Minibinder mutations against a MarR-type protein from Lactobacillales

An arginine, next to a lysine on the face of a helix, marks the site on the target, an HTH MarR-type domain-containing protein from Lactobacillales. The binder is an 86-residue miniprotein. All structures and changes in binding described here are predictions, and none is a measurement.

Target: MNTAYLLLNASKKLKYNLNQTMEHYGLTAQQWAVIQRIGQSEESLTAGQISQSLDIDKQTLSGIIKRLEEKNLIVRHRVPTDRRAFLLHLSSDEEKDLRLYKKASEEVLEQFLSPLTLTERETLDHLLSKLQYEGENG

Starting design: SEEELDKKREKDAEEVVKELKGLKGVLPKWAIDYLITQAYGGIFGNSKDYREEDDEEEISEEEYEEVYKEMKEKIKKEIEEFKAEQ

Structure prediction before any mutation:
């Protein structure tokens, strides 16, 4: 059994299922991931913070942000003390739609994780989090 | 000129999106959305809004035109790859 192969296949399956579900709402899975990252933060986020936390290069993220703004799902504003920085937050005008997207994505994730017990899910979260550490390849 | 370059970015984006939406019926909706997102990345990702270093200056219009041409060539190649996969 090859862990890397299993991980890649599980990721592909989840992304496929999320894309299929989110397409009905006009979103890609990556676009949804950005919305979720912004919505999970108590603080408004910079593009750099999102880029680093989701491991998305800044050029790709800029396209996602522009597309989400065009859809009126996120809003940006300038940081008063730093004119070069901007902060991102969810649009309050689209709150009903965002709840619908969240419910749809949670159903996909629940179905994907349904073979696992709660304890197994917690263990998996812990193990995957350990794999995300930068600069620990030594 | 920074404001002029941003206006040019918006105009270029509108033109590219119009062209990509013209592929409706040729490519699936998800592929068109992906290409639009890539085009936005190429057009807006080089702006000062997305630069990591605070002291970096805005790119010149000449530099932008070169990046824009490269982005369009990349998108043309991706379109042909999507068509070949169907």
């Amino acid at each position: 059994m090859n862990t890397a192969y299993l991980l890649l296949n599980a990721s592909k399956k989840l992304k496929y299922n999320l894309n299929q579900t989110m397409e009905h709402y006009g979103l890609t899975a990556q676009q949804w991931a950005v919305i979720q990252r912004i919505g999970q933060s108590e603080e408004s986020l910079t593009a750099g913070q999102i880029s680093q936390s989701l491991d998305i290069d800044k050029q790709t993220l800029s396209g996602i942000i522009k597309r989400l703004e065009e859809k009126n799902l996120i809003v940006r504003h300038r940081v008063p003390t730093d004119r070069r920085a901007f902060l991102l937050h969810l649009s309050s005008d689209e709150e009903k739609d965002l709840r619908l997207y969240k419910k749809a994505s949670e159903e996909v994730l629940e179905q994907f994780l349904s073979p696992l017990t709660l304890t197994e899910r917690e263990t998996l979260d812990h193990l995957l989090s350990k794999l995300q550490y930068e600069g620990e390849n030594g | 000129s920074e404001e002029e370059l941003d206006k040019k970015r918006e105009k270029d984006a509108e033109e590219v999106v119009k062209e990509l939406k013209g592929l409706k019926g040729v490519l699936p909706k998800w592929a068109i959305d992906y290409l639009i997102t890539q085009a936005y990345g190429g057009i807006f990702g080089n702006s000062k809004d997305y630069r990591e270093e605070d002291d970096e200056e805005e790119i010149s219009e000449e530099e932008y035109e070169e990046v824009y041409k490269e982005m369009k060539e990349k998108i043309k190649k991706e379109i042909e790859e999507f068509k070949a996969e169907q």

That arginine is the target's R67. At the start, the binder's second helix lies against it and the nearby G63, I64 and K66, while its third helix reaches the target's strand residues R76, R78 and F86. Mutated positions always belong to the binder. Each mutant is made from and compared with the working design, the best found so far.

Mutant 1 changes E to D at position 10, I to D at position 36 and T to N at position 37. The original residues respectively form a salt bridge with the target's K66, rest on R67, and touch G63 and I64. The mutant underperforms by a wide margin in silico. No reliable bound arrangement emerges, so the loss cannot be traced to one mutation.

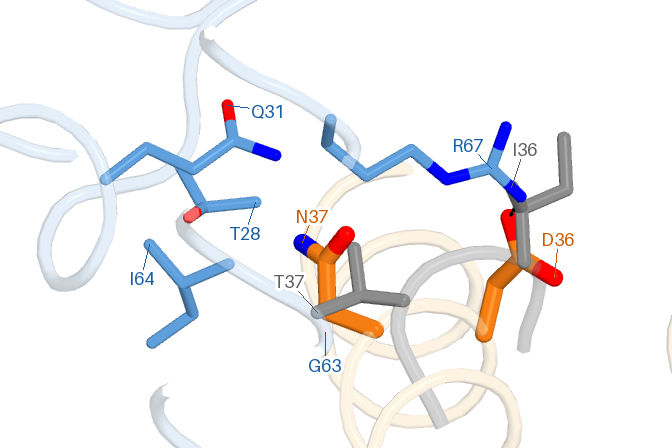
T to N at position 37 and I to D at position 36 near the target's Q31, I64 and R67, with old side chains gray, new ones orange and target residues blue. Here and below, any dashes link polar atoms that lie close in one sampled model; the text goes by what most predictions agree on, which may be fewer bonds.

Mutant 2 changes V to I at position 67, a fourth-helix site with no lasting target contact. Predicted binding is essentially unchanged. Isoleucine makes no steady contact either, and valine stays.

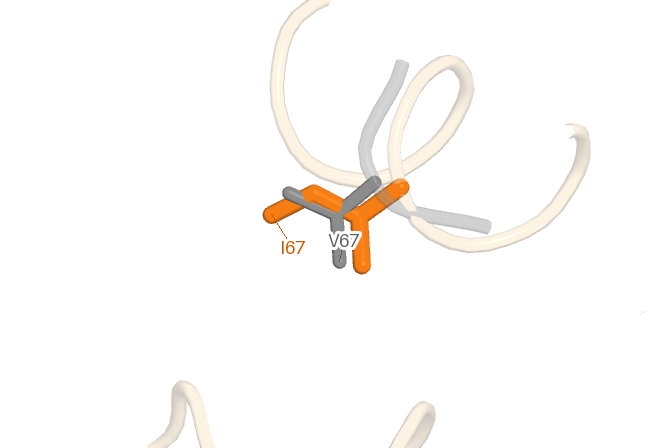
V to I at position 67, with no target residue near enough to draw.

Mutant 3 changes T to D at position 37, Q to E at position 38 and D to F at position 54. The threonine touches the target's G63 and I64, the glutamine has no steady partner, and the aspartate lies near the like-charged D82 while making a backbone hydrogen bond to R84. The mutant is predicted to improve binding greatly and becomes the working design. Binder D37 forms a salt bridge with the target's R67 and a hydrogen bond to Q31, E38 grazes T60, and F54 rests on R84. The binder also shifts, bringing its W30 onto the target's Y16 and N19 while its D49 gives up salt bridges to R76 and R78. Better charge matching is a plausible cause, but no mutation can be credited alone.

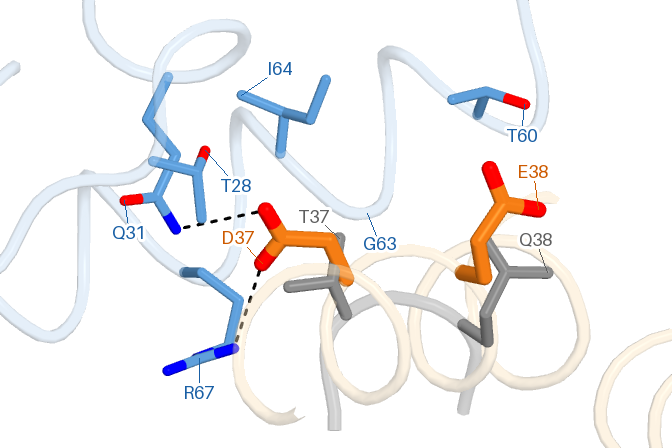
T to D at position 37 and Q to E at position 38, with the target's Q31, T60, I64 and R67.

Mutant 4 changes W to Y at position 30, E to Q at position 38 and F to D at position 54. The tryptophan covers the target's Y16, N19 and E23, the glutamate grazes T60, and the phenylalanine rests on R84. In silico, this combination badly underperforms. Binder Y30 reaches only the target's N19, and D54 scarcely meets R84. Reduced aromatic packing may outweigh the hydrogen bond that binder Q38 gains to T60.

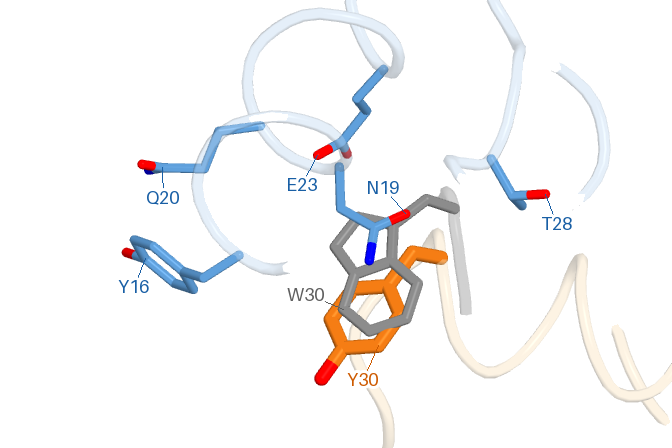
W to Y at position 30, with the target's Y16, N19 and E23.

Mutant 5 changes D to Q at position 37, Y to L at position 40 and F to M at position 44. The aspartate pairs with the target's R67, the tyrosine spans G63, K66 and R67 and hydrogen-bonds to E70, and the phenylalanine lies on K66. Together they are predicted to impair binding severely. Binder Q37 hydrogen-bonds to the target's T28, Q30 and Q31 but lacks the salt bridge, L40 misses E70, and M44 only brushes S62 and K66. The binder shifts, pulling its W30 off Y16 and N19, and any of these losses could contribute.

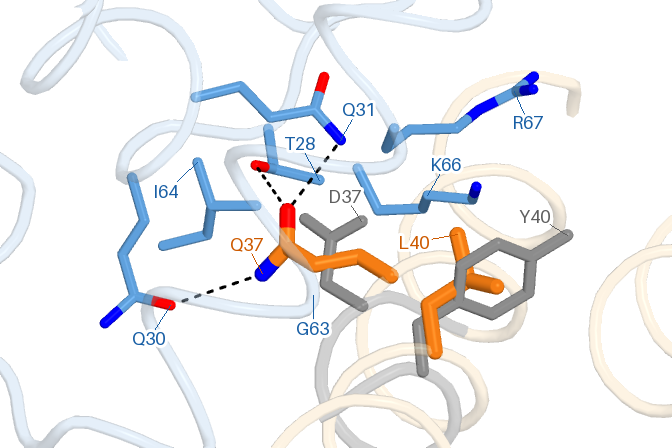
D to Q at position 37 and Y to L at position 40, with the target's Q30, Q31, K66 and R67.

Mutant 6 changes K to E at position 29, where lysine lies against the target's E23. It performs much like the working design in silico and is not kept. Glutamate touches the same residue, suggesting that this contact depends little on charge.

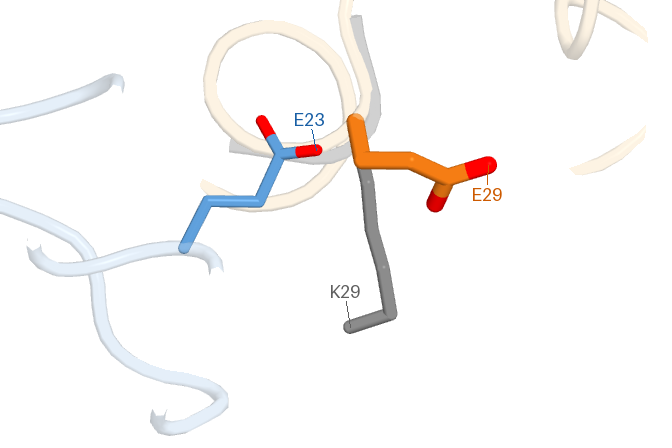
K to E at position 29, with the target's E23.

Mutant 7 changes G to A at position 42, which just reaches the target's Q59. No clear change in binding is predicted, and glycine stays. Alanine is equally peripheral, and binder D49 regains salt bridges to the target's R76 and R78 without net benefit.

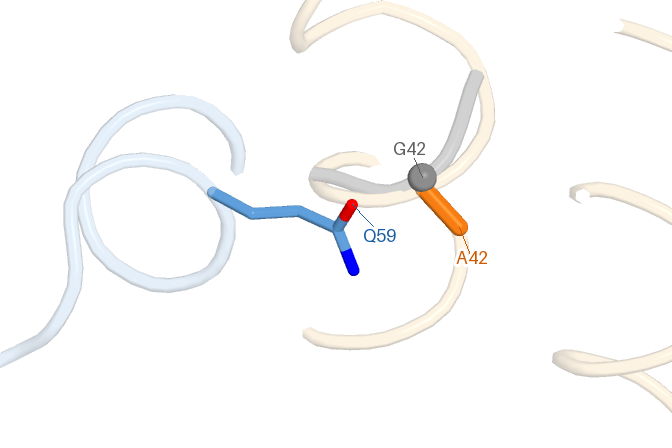
G to A at position 42, with the target's Q59.

Mutant 8 changes G to A at position 45, in faint contact with the target's S62. The computed result is a near tie, so the working design stands. Alanine settles against the target's Q59, so there appears to be room for a methyl group but little reward.

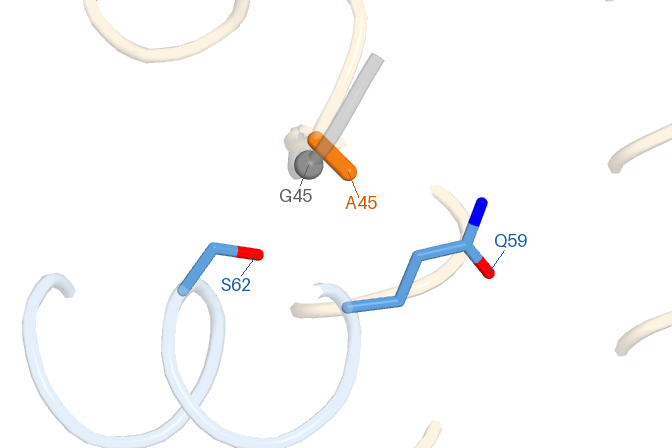
G to A at position 45, with the target's Q59 and S62.

Mutant 9 changes Y to S at position 40, D to E at position 49 and E to D at position 52. The tyrosine spans the target's G63, K66, R67 and E70, the aspartate makes a backbone hydrogen bond to R76, and the glutamate bonds to the backbone of G48. The mutant underperforms in silico. Binder S40 hydrogen-bonds to the target's R67, E49 loses contact, and D52 pairs with R84. The binder shifts and its D33 and I36 leave R67, possibly because serine cannot replace the ring's packing.

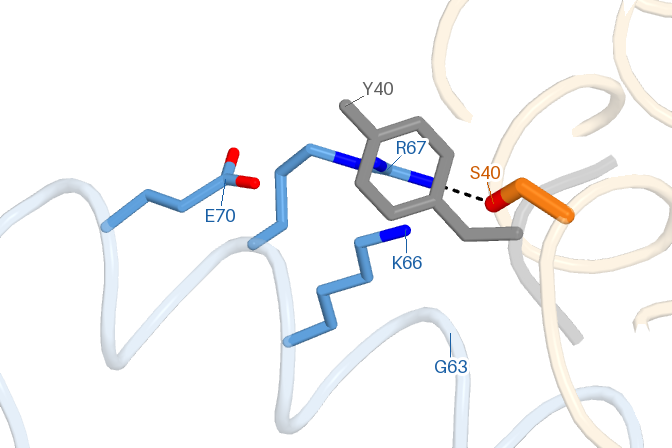
Y to S at position 40, with the target's G63, K66, R67 and E70.

Mutant 10 changes only Y to G at position 40, removing the ring that lies across the target's G63, K66 and R67. It is predicted to impair binding sharply. Glycine holds no contact, and as the binder moves, its I36 leaves the target's R67 and its F44 leaves K66. The side chain probably seats this helix, which glycine may also make less stable.

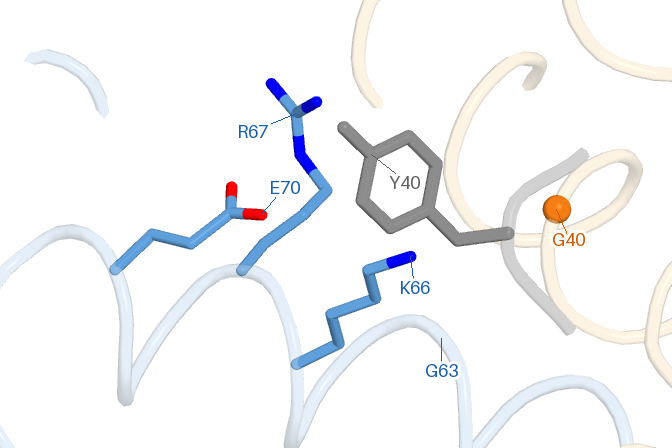
Y to G at position 40, with the target's G63, K66, R67 and E70.

Mutant 11 changes only W to Y at position 30, which covers the target's Y16, N19 and E23. It underperforms heavily in silico. As in mutant 4, tyrosine retains just N19. This mutation alone suffices for a large loss, probably because the smaller ring cannot span the patch.

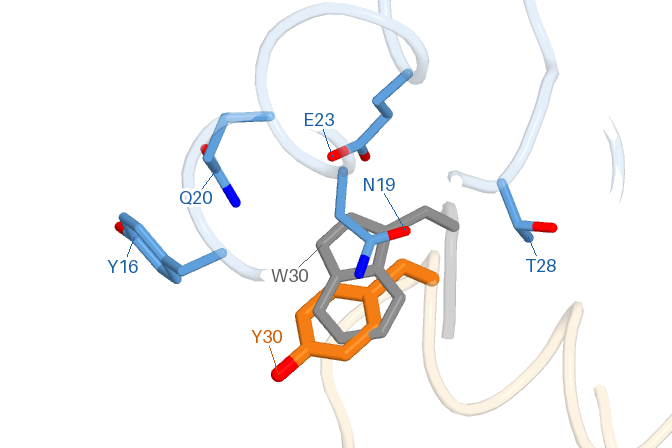
W to Y at position 30, with the target's Y16, N19 and E23.

Mutant 12 changes E to L at position 78, a fourth-helix site without steady target contact. It outperforms the working design in silico and replaces it. Leucine also stays off the target, while binder E38 gains a hydrogen bond to T60, E53 gains a backbone bond to R84, and F54 leaves R84. Leucine may steady the binder's fold, but its contacts do not explain the gain.

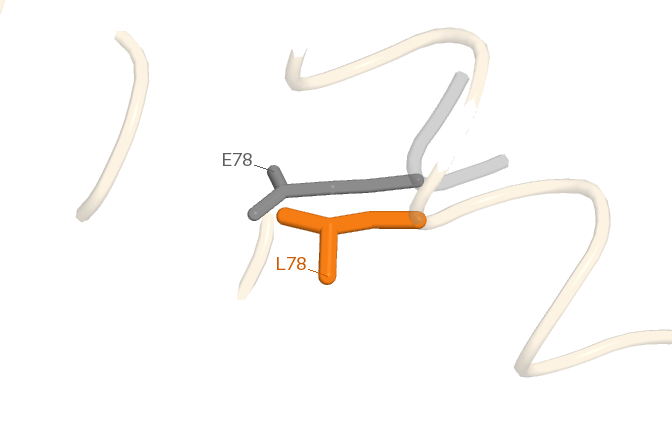
E to L at position 78, with no target residue in drawing range.

Mutant 13 changes E to N at position 56, a loop residue with no stable partner on the target. Predicted binding holds about level. Asparagine finds no partner either and is not adopted.

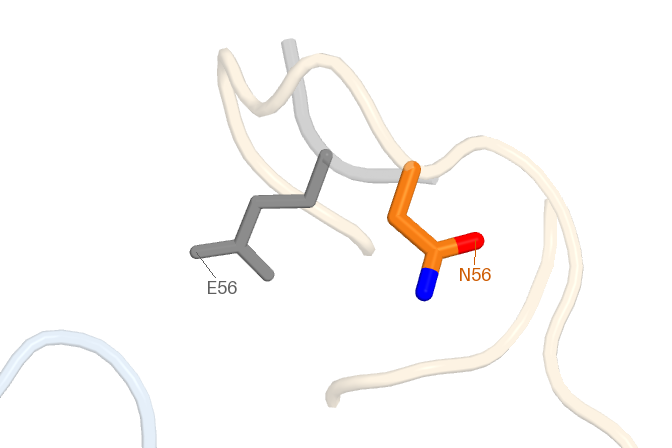
E to N at position 56, with the old binder laid onto the new pose and no target residue close enough to show.

Mutant 14 changes Y to R at position 50, D to S at position 55 and E to D at position 85. The tyrosine lies on the target's S62, K66 and R76 and hydrogen-bonds to E69, the aspartate pairs with R84, and the glutamate skims K12 and Y16. The set is predicted to impair binding. Binder R50 pairs with the target's E69 but sits near the positive K66 and R76, and S55 loses R84. Repulsion and that lost pairing may outweigh the new salt bridges, including one from binder D85 to K12.

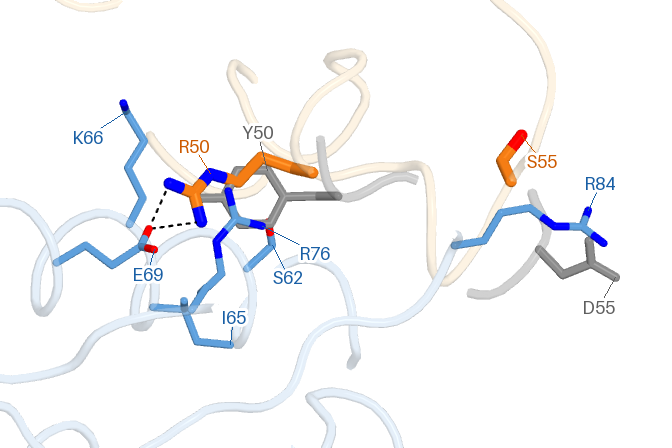
Y to R at position 50 and D to S at position 55, with the target's K66, E69, R76 and R84.

Mutant 15 changes D to W at position 33, which holds the target's R67 through a salt bridge and a backbone hydrogen bond. The two designs are about even in silico, and aspartate stays. Tryptophan keeps the backbone bond and spreads over the target's E23, G26, L27 and T28, perhaps offsetting the lost charge pair.

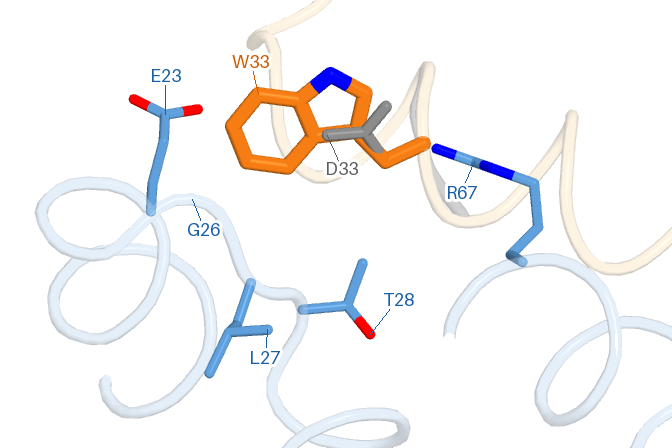
D to W at position 33, with the target's E23, G26, L27, T28 and R67.

Mutant 16 changes Y to G at position 40, now in the design carrying L78, where the ring still covers the target's G63, K66 and R67. Again it is predicted to impair binding greatly. Glycine only grazes the target's Q59 and G63, and the shifted binder's I36 leaves R67, supporting a need for bulk here.

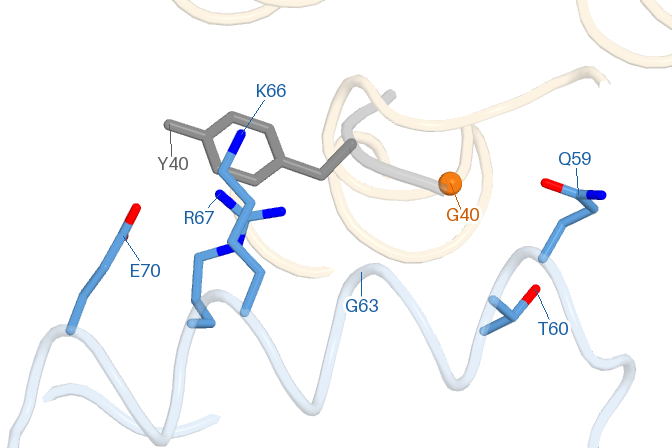
Y to G at position 40, with the target's Q59, G63, K66 and R67.

Mutant 17 changes I to N at position 36, E to K at position 38 and F to Y at position 54. The isoleucine rests on the target's R67, the glutamate hydrogen-bonds to T60, and the phenylalanine now lies on A47 and K58. The mutant drastically underperforms in silico, and its placement on the target is too uncertain to interpret. Like mutant 1, it makes position 36 polar, a suggestive link that neither mutant isolates.

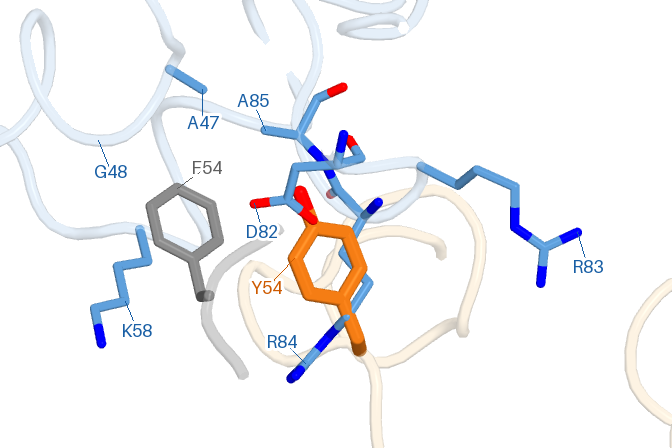
F to Y at position 54, with the mutant laid onto the earlier design's pose near the target's A47, K58 and R84.

Mutant 18 changes Y to L at position 40, over the target's G63, K66 and R67. Binding is predicted to stay about the same, and tyrosine is retained. Leucine still lies against K66 and R67, so nonpolar bulk seems sufficient without a ring. The loss in mutant 5 therefore more likely involves its other mutations, although the background differs.

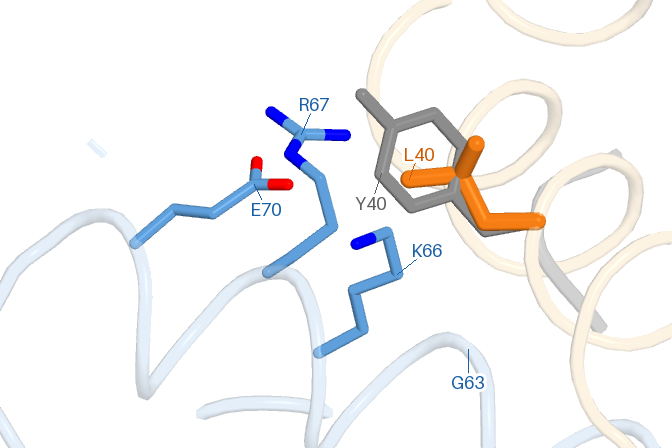
Y to L at position 40, with the target's G63, K66, R67 and E70.

The best design is mutant 12, which carries T to D at position 37, Q to E at position 38, D to F at position 54 and E to L at position 78. It far outperforms the starting design in silico, and its interface is modelled with confidence.

Final design: SEEELDKKREKDAEEVVKELKGLKGVLPKWAIDYLIDEAYGGIFGNSKDYREEFDEEEISEEEYEEVYKEMKEKIKKLIEEFKAEQ

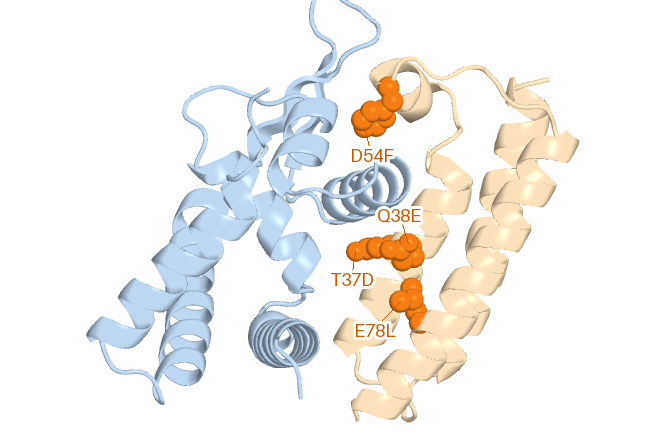
The whole final complex, with the target pale blue, the binder pale orange and side chains that differ from the start as orange spheres.

The predictions favor a binder whose second helix packs closely over the target's K66 and R67. The clearest preferences are a bulky side chain at binder position 40, either tyrosine or leucine, and tryptophan at position 30 to cover the target's Y16, N19 and E23. Glycine at 40 and tyrosine at 30 are each strongly disfavored.

Grouped mutations give weaker support for an acid at binder position 37 facing the target's R67 and Q31, nonpolar residues at 36 and 44 against R67 and K66, and glutamate at 38 near T60. Further along, they favor binder Y50 against the target's K66 and R76, F54 near A47 and K58, and an acid at 55 for R84. Leucine is favored at binder position 78, away from the interface, while 29, 33, 42, 45, 56 and 67 tolerate the substitutions tried. The predictions argue for caution in adding positive charge beside this site's lysines and arginines, or in trading its packing contacts for small polar side chains.